Design review of a minibinder against a Rhodospirillales glutaredoxin domain-containing protein

The target was a glutaredoxin domain-containing protein from Rhodospirillales.

Target sequence: MLVELYARKDCVFCGKVRAWFARHQIPYIEHTVSGVDDFARMQERLPGARSIPQVVIDDHLIGGLDTLLRYEGPLLERLKGPTPPLDAAPAASPSS

Starting binder sequence: MSFEEALIRELGKILPEDLVRFIIEVLMNDDDDDNFLEKVVEEAAVRFSEEDLRRLRKYAPEIIRIFEEYNTEFWLAEERRRR

All structures and outcomes here are a structural model's predictions, plausible but unverified by measurement.

The first trial gave the binder aspartate in place of Glu69 and leucine in place of Glu79, and was predicted to be severely damaging. Both glutamates lay on the fourth helix, Glu69 grazing the target's Arg50 and Ser51, and Glu79 its Ser34 to Val36. The variant could not be placed reliably on the target, a result such light contacts did not explain. The starting design remained the running best.

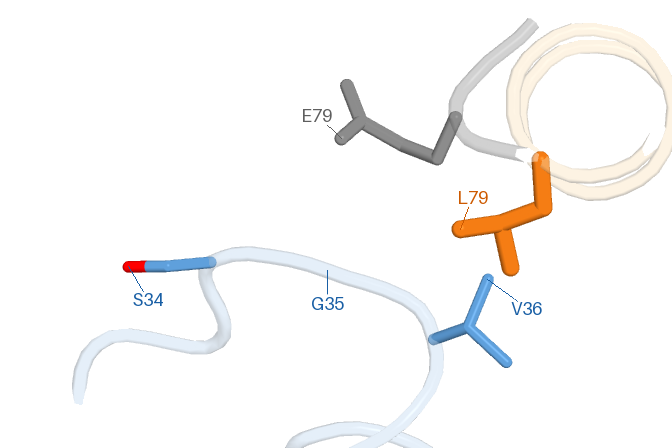
Leucine in place of Glu79 near the target's Ser34, Gly35 and Val36, overlaid on the earlier pose, with the old side chain gray, the new one orange and target residues blue. The close-ups each come from a single predicted structure, whose polar contacts are dashed; the description keeps to bonds found in a majority of the models.

Alanine in place of the binder's Asp31, with glutamine in place of Arg83, was predicted to be advantageous. In the loop after the second helix, Asp31 had only brushed the target's Lys16, whereas alanine rested against its Val12 and formed a backbone-to-backbone hydrogen bond with Lys16. A small nonpolar side chain plausibly suited the valine better. At the binder's tail, Gln83 gave up a salt bridge to the target's Asp37 and merely skimmed its Val36. Both substitutions entered the running best.

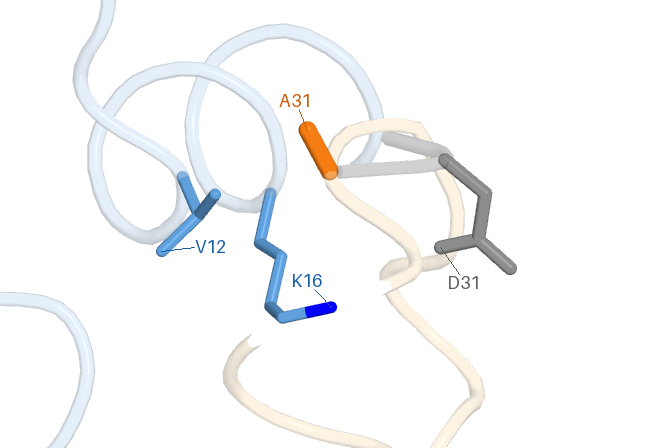
Alanine in place of Asp31, with the target's Val12 and Lys16.

Next came arginine in place of Ala31 and asparagine in place of Glu68, a damaging pair according to the prediction. Arg31 preserved alanine's contacts. Glu68, on the fourth helix, had lain against the target's Phe13, Gly64 and Leu65 and hydrogen-bonded to the Leu65 backbone, but asparagine kept only the Phe13 contact. The shorter side chain probably could not reach that backbone, although arginine may have shared the blame. Neither was kept.

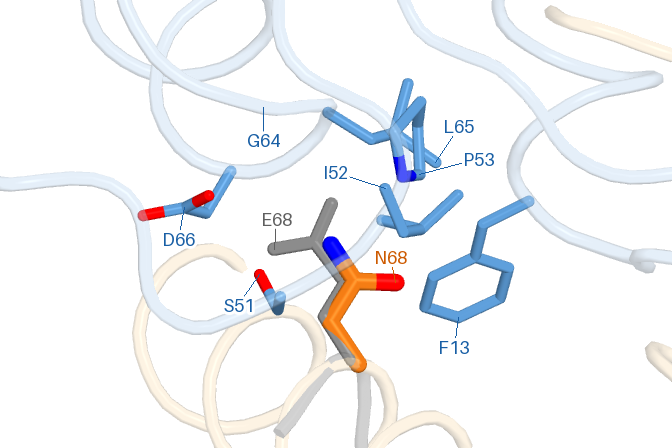
Asparagine in place of Glu68, with target residues including Phe13, Gly64, Leu65 and Asp66.

Severe damage was predicted for alanine in place of Asp32 together with tyrosine in place of Phe36. Loop position 32 touched the target only faintly before and after. Phe36, on the third helix, had sat against the target's Lys16 and Leu65, while tyrosine found no lasting contact, and the binder's Asp34 came away from the target's Ala19 and Trp20. The added hydroxyl may have fitted poorly on this largely nonpolar surface. The pair was discarded.

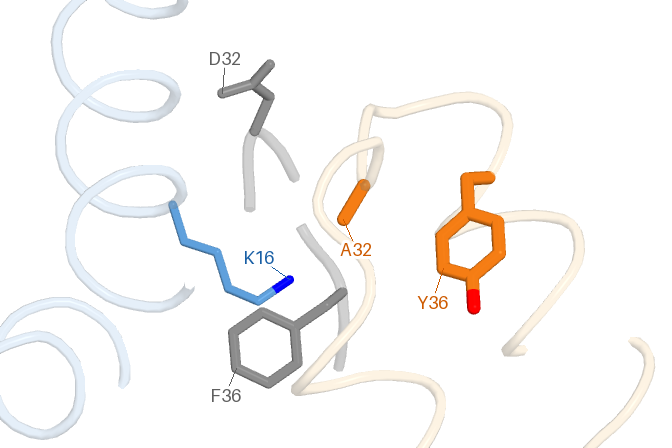
Tyrosine in place of Phe36 and alanine in place of Asp32 near the target's Lys16, with the old binder overlaid on the new pose.

With alanine in place of Val26 and glutamate in place of Asp34, the change was predicted to be damaging. Position 26, on the second helix, lost a faint contact with the target's Lys16. In the loop, Glu34 retained aspartate's salt bridge to the target's Arg23 and its contact with Trp20, but no longer met Ala19. Length may therefore have mattered as well as charge, unless the smaller residue at 26 was responsible. The running best stood.

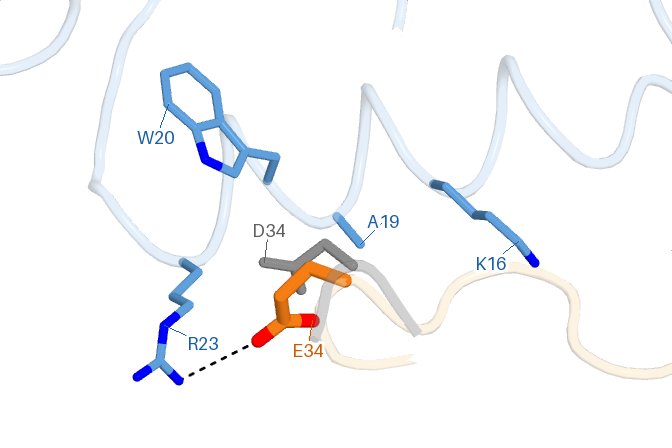
Glutamate in place of Asp34, with the target's Lys16, Ala19, Trp20 and Arg23.

Isoleucine in place of Leu27 and phenylalanine in place of Pro61 were together predicted to be advantageous. Ile27, on the second helix, kept the contact with the target's Phe13 and the backbone hydrogen bond to its Lys16, and now also leaned against that lysine. On the fourth helix, Phe61 met the target's Leu69 and Arg70 as proline had, presumably offering them a broader nonpolar face. The binder's Glu68 gained a hydrogen bond to the target's Asp66 backbone, and Phe36 replaced Leu37 against the target's Leu69. Both substitutions were carried forward.

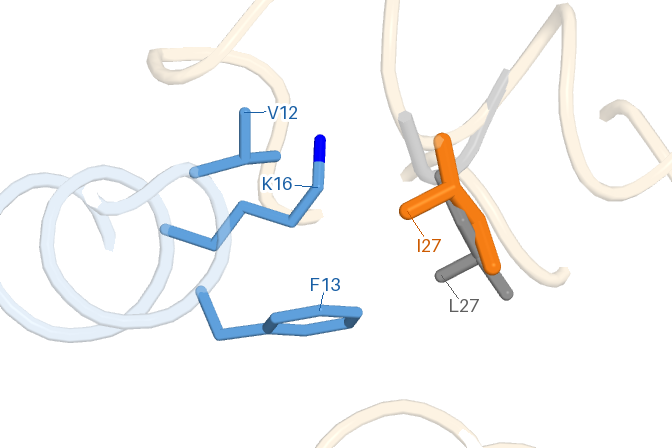
Isoleucine in place of Leu27, with the target's Val12, Phe13 and Lys16.

The fourth helix then received arginine in place of Ile64 and valine in place of Leu76, which was predicted to be highly damaging. Isoleucine had contacted the target's Leu65 and Asp66; arginine stayed by Asp66 but traded Leu65 for Leu69. Val76 still reached the target's Phe39 but lost its Val36, and the binder's Phe36 left both target leucines. A charge beside a nonpolar patch and a shortened hydrophobic side chain were both plausible causes. Neither was retained.

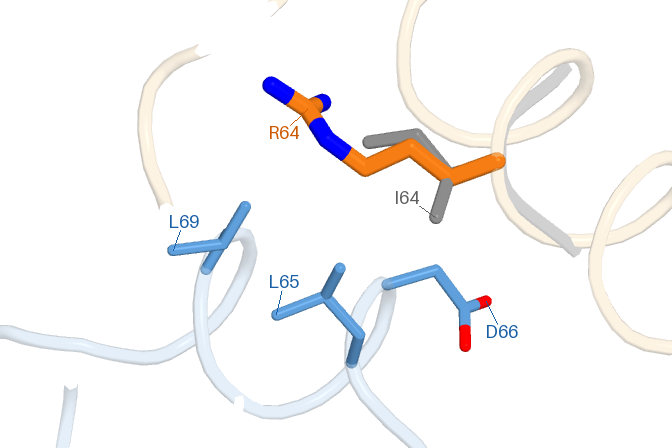
Arginine in place of Ile64, with the target's Leu65, Asp66 and Leu69.

Aspartate in place of Glu62, paired with glutamine in place of Glu73, was predicted to be tolerated, with no appreciable change. Neither of these fourth-helix glutamates had held a persistent contact, and afterwards Gln73 only grazed the target's Arg50. Conservative changes outside the contact surface apparently mattered little, and the running best was unchanged.

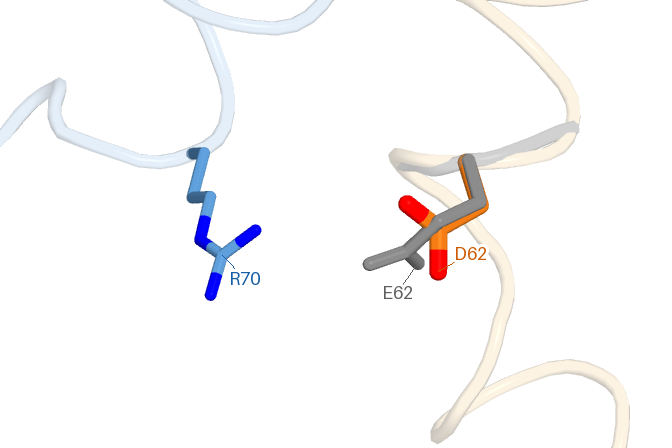
Aspartate in place of Glu62, with the target's Arg70.

The prediction for histidine in place of Phe36 and tyrosine in place of Arg65 was that they were damaging. Tyr65 lay against the target's Asp66 as arginine had, but His36 held none of phenylalanine's contacts with the target's Lys16, Leu65 and Leu69. The binder's Asp33 also lost its backbone hydrogen bond to Lys16. As with tyrosine at 36, a more polar ring seemed ill suited to the site. The variant was set aside.

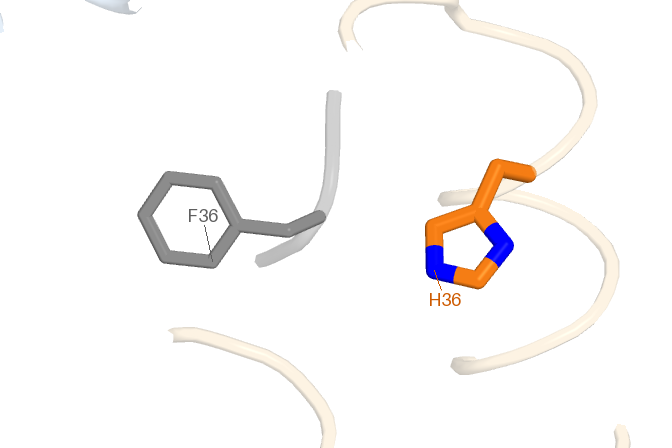
Histidine in place of Phe36, with the old binder overlaid on the new pose and no target residue near enough to draw.

Glycine in place of Asp34, combined with glutamine in place of Glu68, was predicted to be severely damaging. No trustworthy arrangement of the complex emerged, so new contacts could not be read. Glycine removed the side chain that paired with the target's Arg23 and probably loosened the loop, while glutamine removed the charge facing the backbone of the target's Leu65 and Asp66. This trial could not separate the two effects, and both substitutions were dropped.

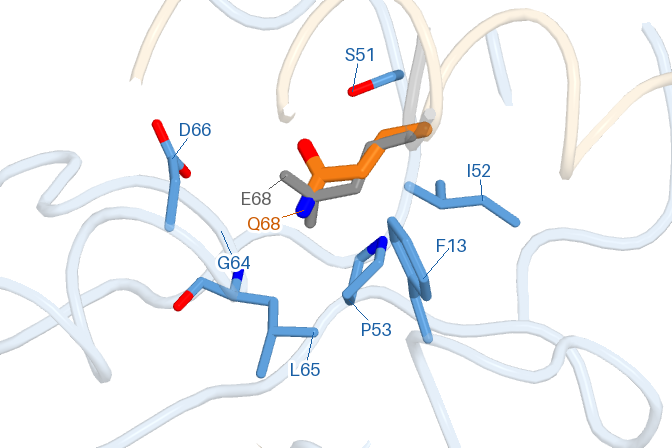
Glutamine in place of Glu68, with target residues including Phe13, Gly64, Leu65 and Asp66.

Late in the fourth helix, tyrosine in place of Glu79 and leucine in place of Arg80 drew a prediction of severe damage. Glu79 had rested on the target's Gly35 and Arg80 had skimmed its Val36; the variant had no dependable position on the target. Those modest contacts left the result unexplained, though this was the second such outcome with a more hydrophobic residue at 79. The running best stayed.

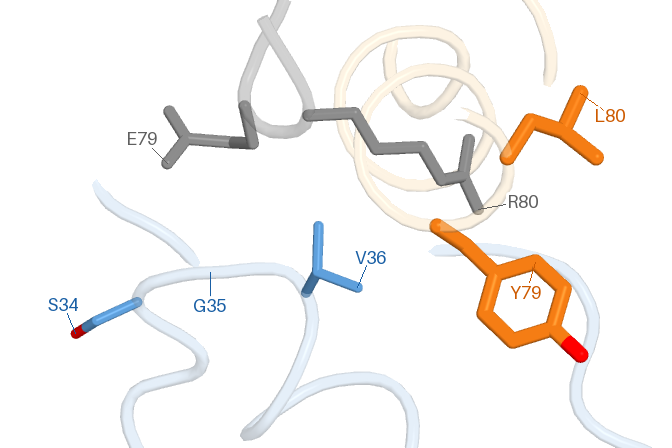
Tyrosine in place of Glu79 and leucine in place of Arg80, overlaid on the earlier pose near the target's Ser34, Gly35 and Val36.

Glutamine in place of Asp30 and glutamate in place of Arg80 were predicted to be damaging. Loop residue 30 kept its backbone hydrogen bond to the target's Lys16, and residue 80 still brushed its Val36. Elsewhere the binder's Glu68 lost its bond to the target's Asp66 backbone, but the contacts at the substituted positions offered no explanation. Neither substitution went forward.

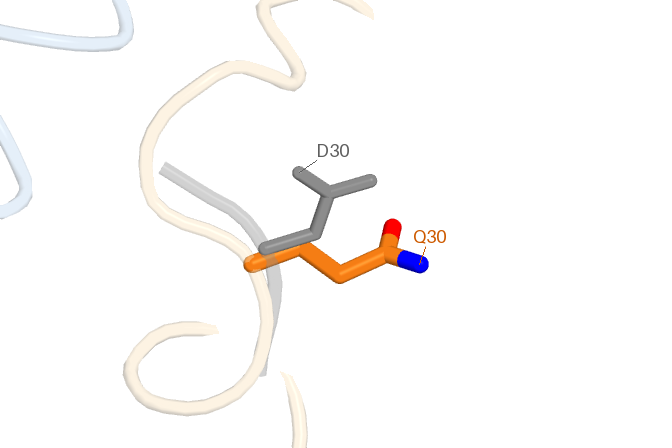
Glutamine in place of Asp30, with no target residue near enough to draw.

Putting histidine in place of Asp34 and lysine in place of Glu68 was predicted to be very damaging. The model could not settle on a placement for the binder. Histidine lacked the negative charge that had paired with the target's Arg23. Lysine might have seemed a match for the target's nearby Asp66, but it could not accept hydrogen bonds from the backbone there as glutamate had. Either loss could have been responsible, and the pair was rejected.

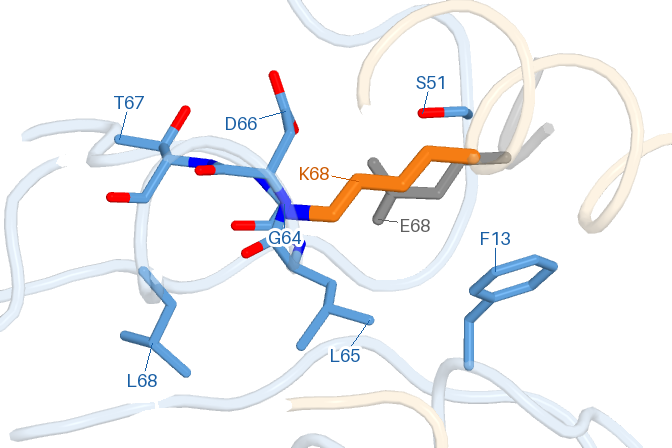
Lysine in place of Glu68, overlaid on the earlier pose, with target residues including Phe13, Gly64, Leu65 and Asp66.

For arginine in place of Asn35 with methionine in place of Phe67, the predicted effect was advantageous. Loop residue 35, previously without a stable contact, now lay against the target's Arg23 despite their like charges. Arginines can stack, and the binder's adjacent Asp34 may have offset the repulsion. On the fourth helix, Met67 kept the contact with the target's Phe13, and the binder's Met28 also met that ring, perhaps accommodated by the more flexible side chain. Both substitutions joined the running best.

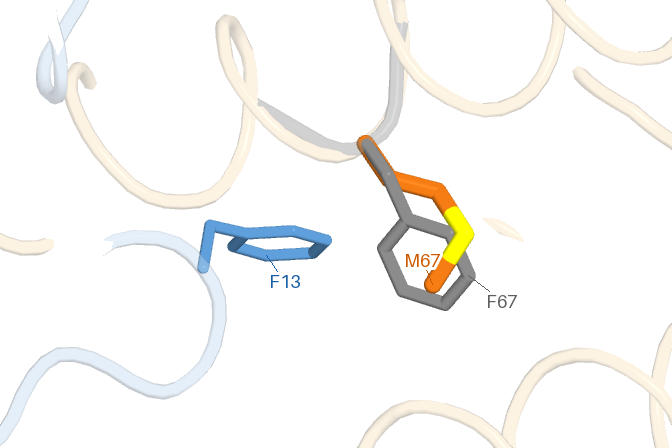
Methionine in place of Phe67, with the target's Phe13.

Valine in place of Ile64 and leucine in place of Ala77 were predicted to be tolerated, leaving the design about level. Valine preserved the contacts with the target's Leu65 and Asp66, and position 77, further along the helix, stayed clear of the target. Beside the arginine trial, this suggested that nonpolar character mattered more at 64 than exact size. The running best was retained.

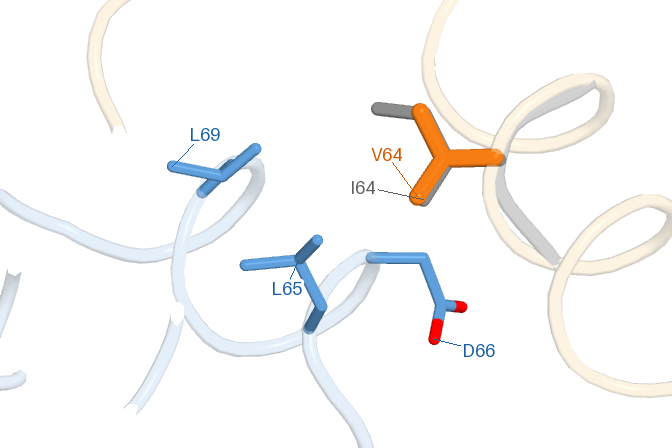
Valine in place of Ile64, with the target's Leu65, Asp66 and Leu69.

Glutamine in place of Glu68, now with serine in place of Asn71, was predicted to be tolerated. Gln68 kept the contacts with the target's Phe13, Gly64 and Leu65 and the bond to the Leu65 backbone, and also hydrogen-bonded to its Asp66. One helical turn away, Ser71 stayed against Phe13 and added a hydrogen bond to the target's Arg8. Reach and hydrogen bonding thus seemed more important at 68 than charge, which cast suspicion on Gly34 in the earlier glutamine trial. With no clear gain, neither was adopted.

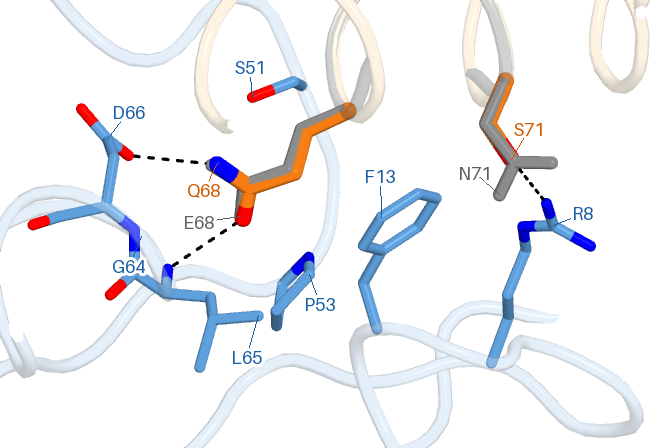
Glutamine in place of Glu68 and serine in place of Asn71, with target residues including Arg8, Phe13, Leu65 and Asp66.

Combining valine in place of Ile64 with serine in place of Asn71 was predicted to be neutral. Val64 again met the target's Leu65 and Asp66, while Ser71 kept its contact with the target's Phe13 and bonded to Arg8 through both backbone and side chain. The added bonds brought no evident benefit, and the running best stood.

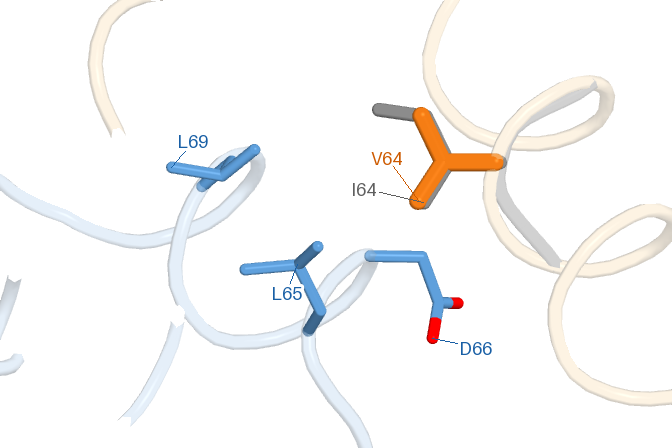
Valine in place of Ile64, with the target's Leu65, Asp66 and Leu69.

The best design overall carried Ile27, Ala31, Arg35, Phe61, Met67 and Gln83. It was predicted to be far better than the start, and its interface was modelled with confidence. Because the substitutions arrived in pairs, none could be credited alone.

Final binder sequence: MSFEEALIRELGKILPEDLVRFIIEVIMNDADDDRFLEKVVEEAAVRFSEEDLRRLRKYAFEIIRIMEEYNTEFWLAEERRRQ

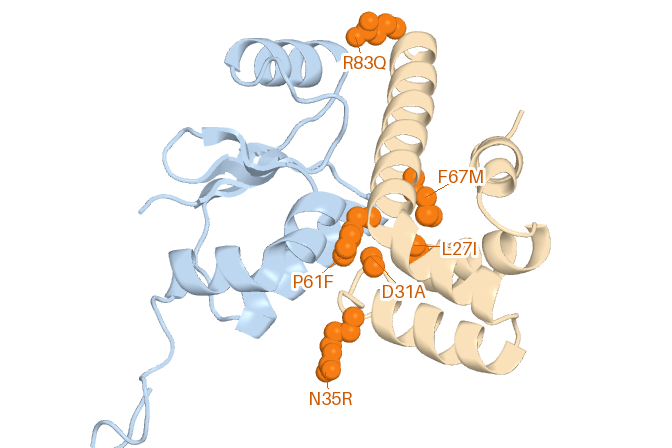
The whole final complex, with the target pale blue, the binder pale orange and side chains that differ from the start as orange spheres.

Taken together, the predictions favored nonpolar cover for two target patches. Around the target's Val12 and Phe13, the binder supplied Ile27, Met28, a small Ala31 and a flexible Met67. Along the target's Leu65 and Leu69, it supplied phenylalanines at 36 and 61 and isoleucine or valine at 64. The binder's Thr72, Trp75 and Leu76 extended the interface over the target's Val33 to Val36, Phe39 and Ile52, although Thr72 and Trp75 were never varied.

The favored polar contacts were backbone hydrogen bonds from binder residues 27, 30, 31 and 33 to the target's Lys16, aspartate at 34 paired with the target's Arg23, with Arg35 alongside, and glutamate or glutamine at 68 reaching the target's Leu65 backbone. With the caveat that each was tested alongside another substitution, the predictions argued against replacing the binder's Asp34, and against polar rings at 36, arginine at 64, asparagine or lysine at 68, a shorter side chain at 76, and hydrophobic replacements for Glu79.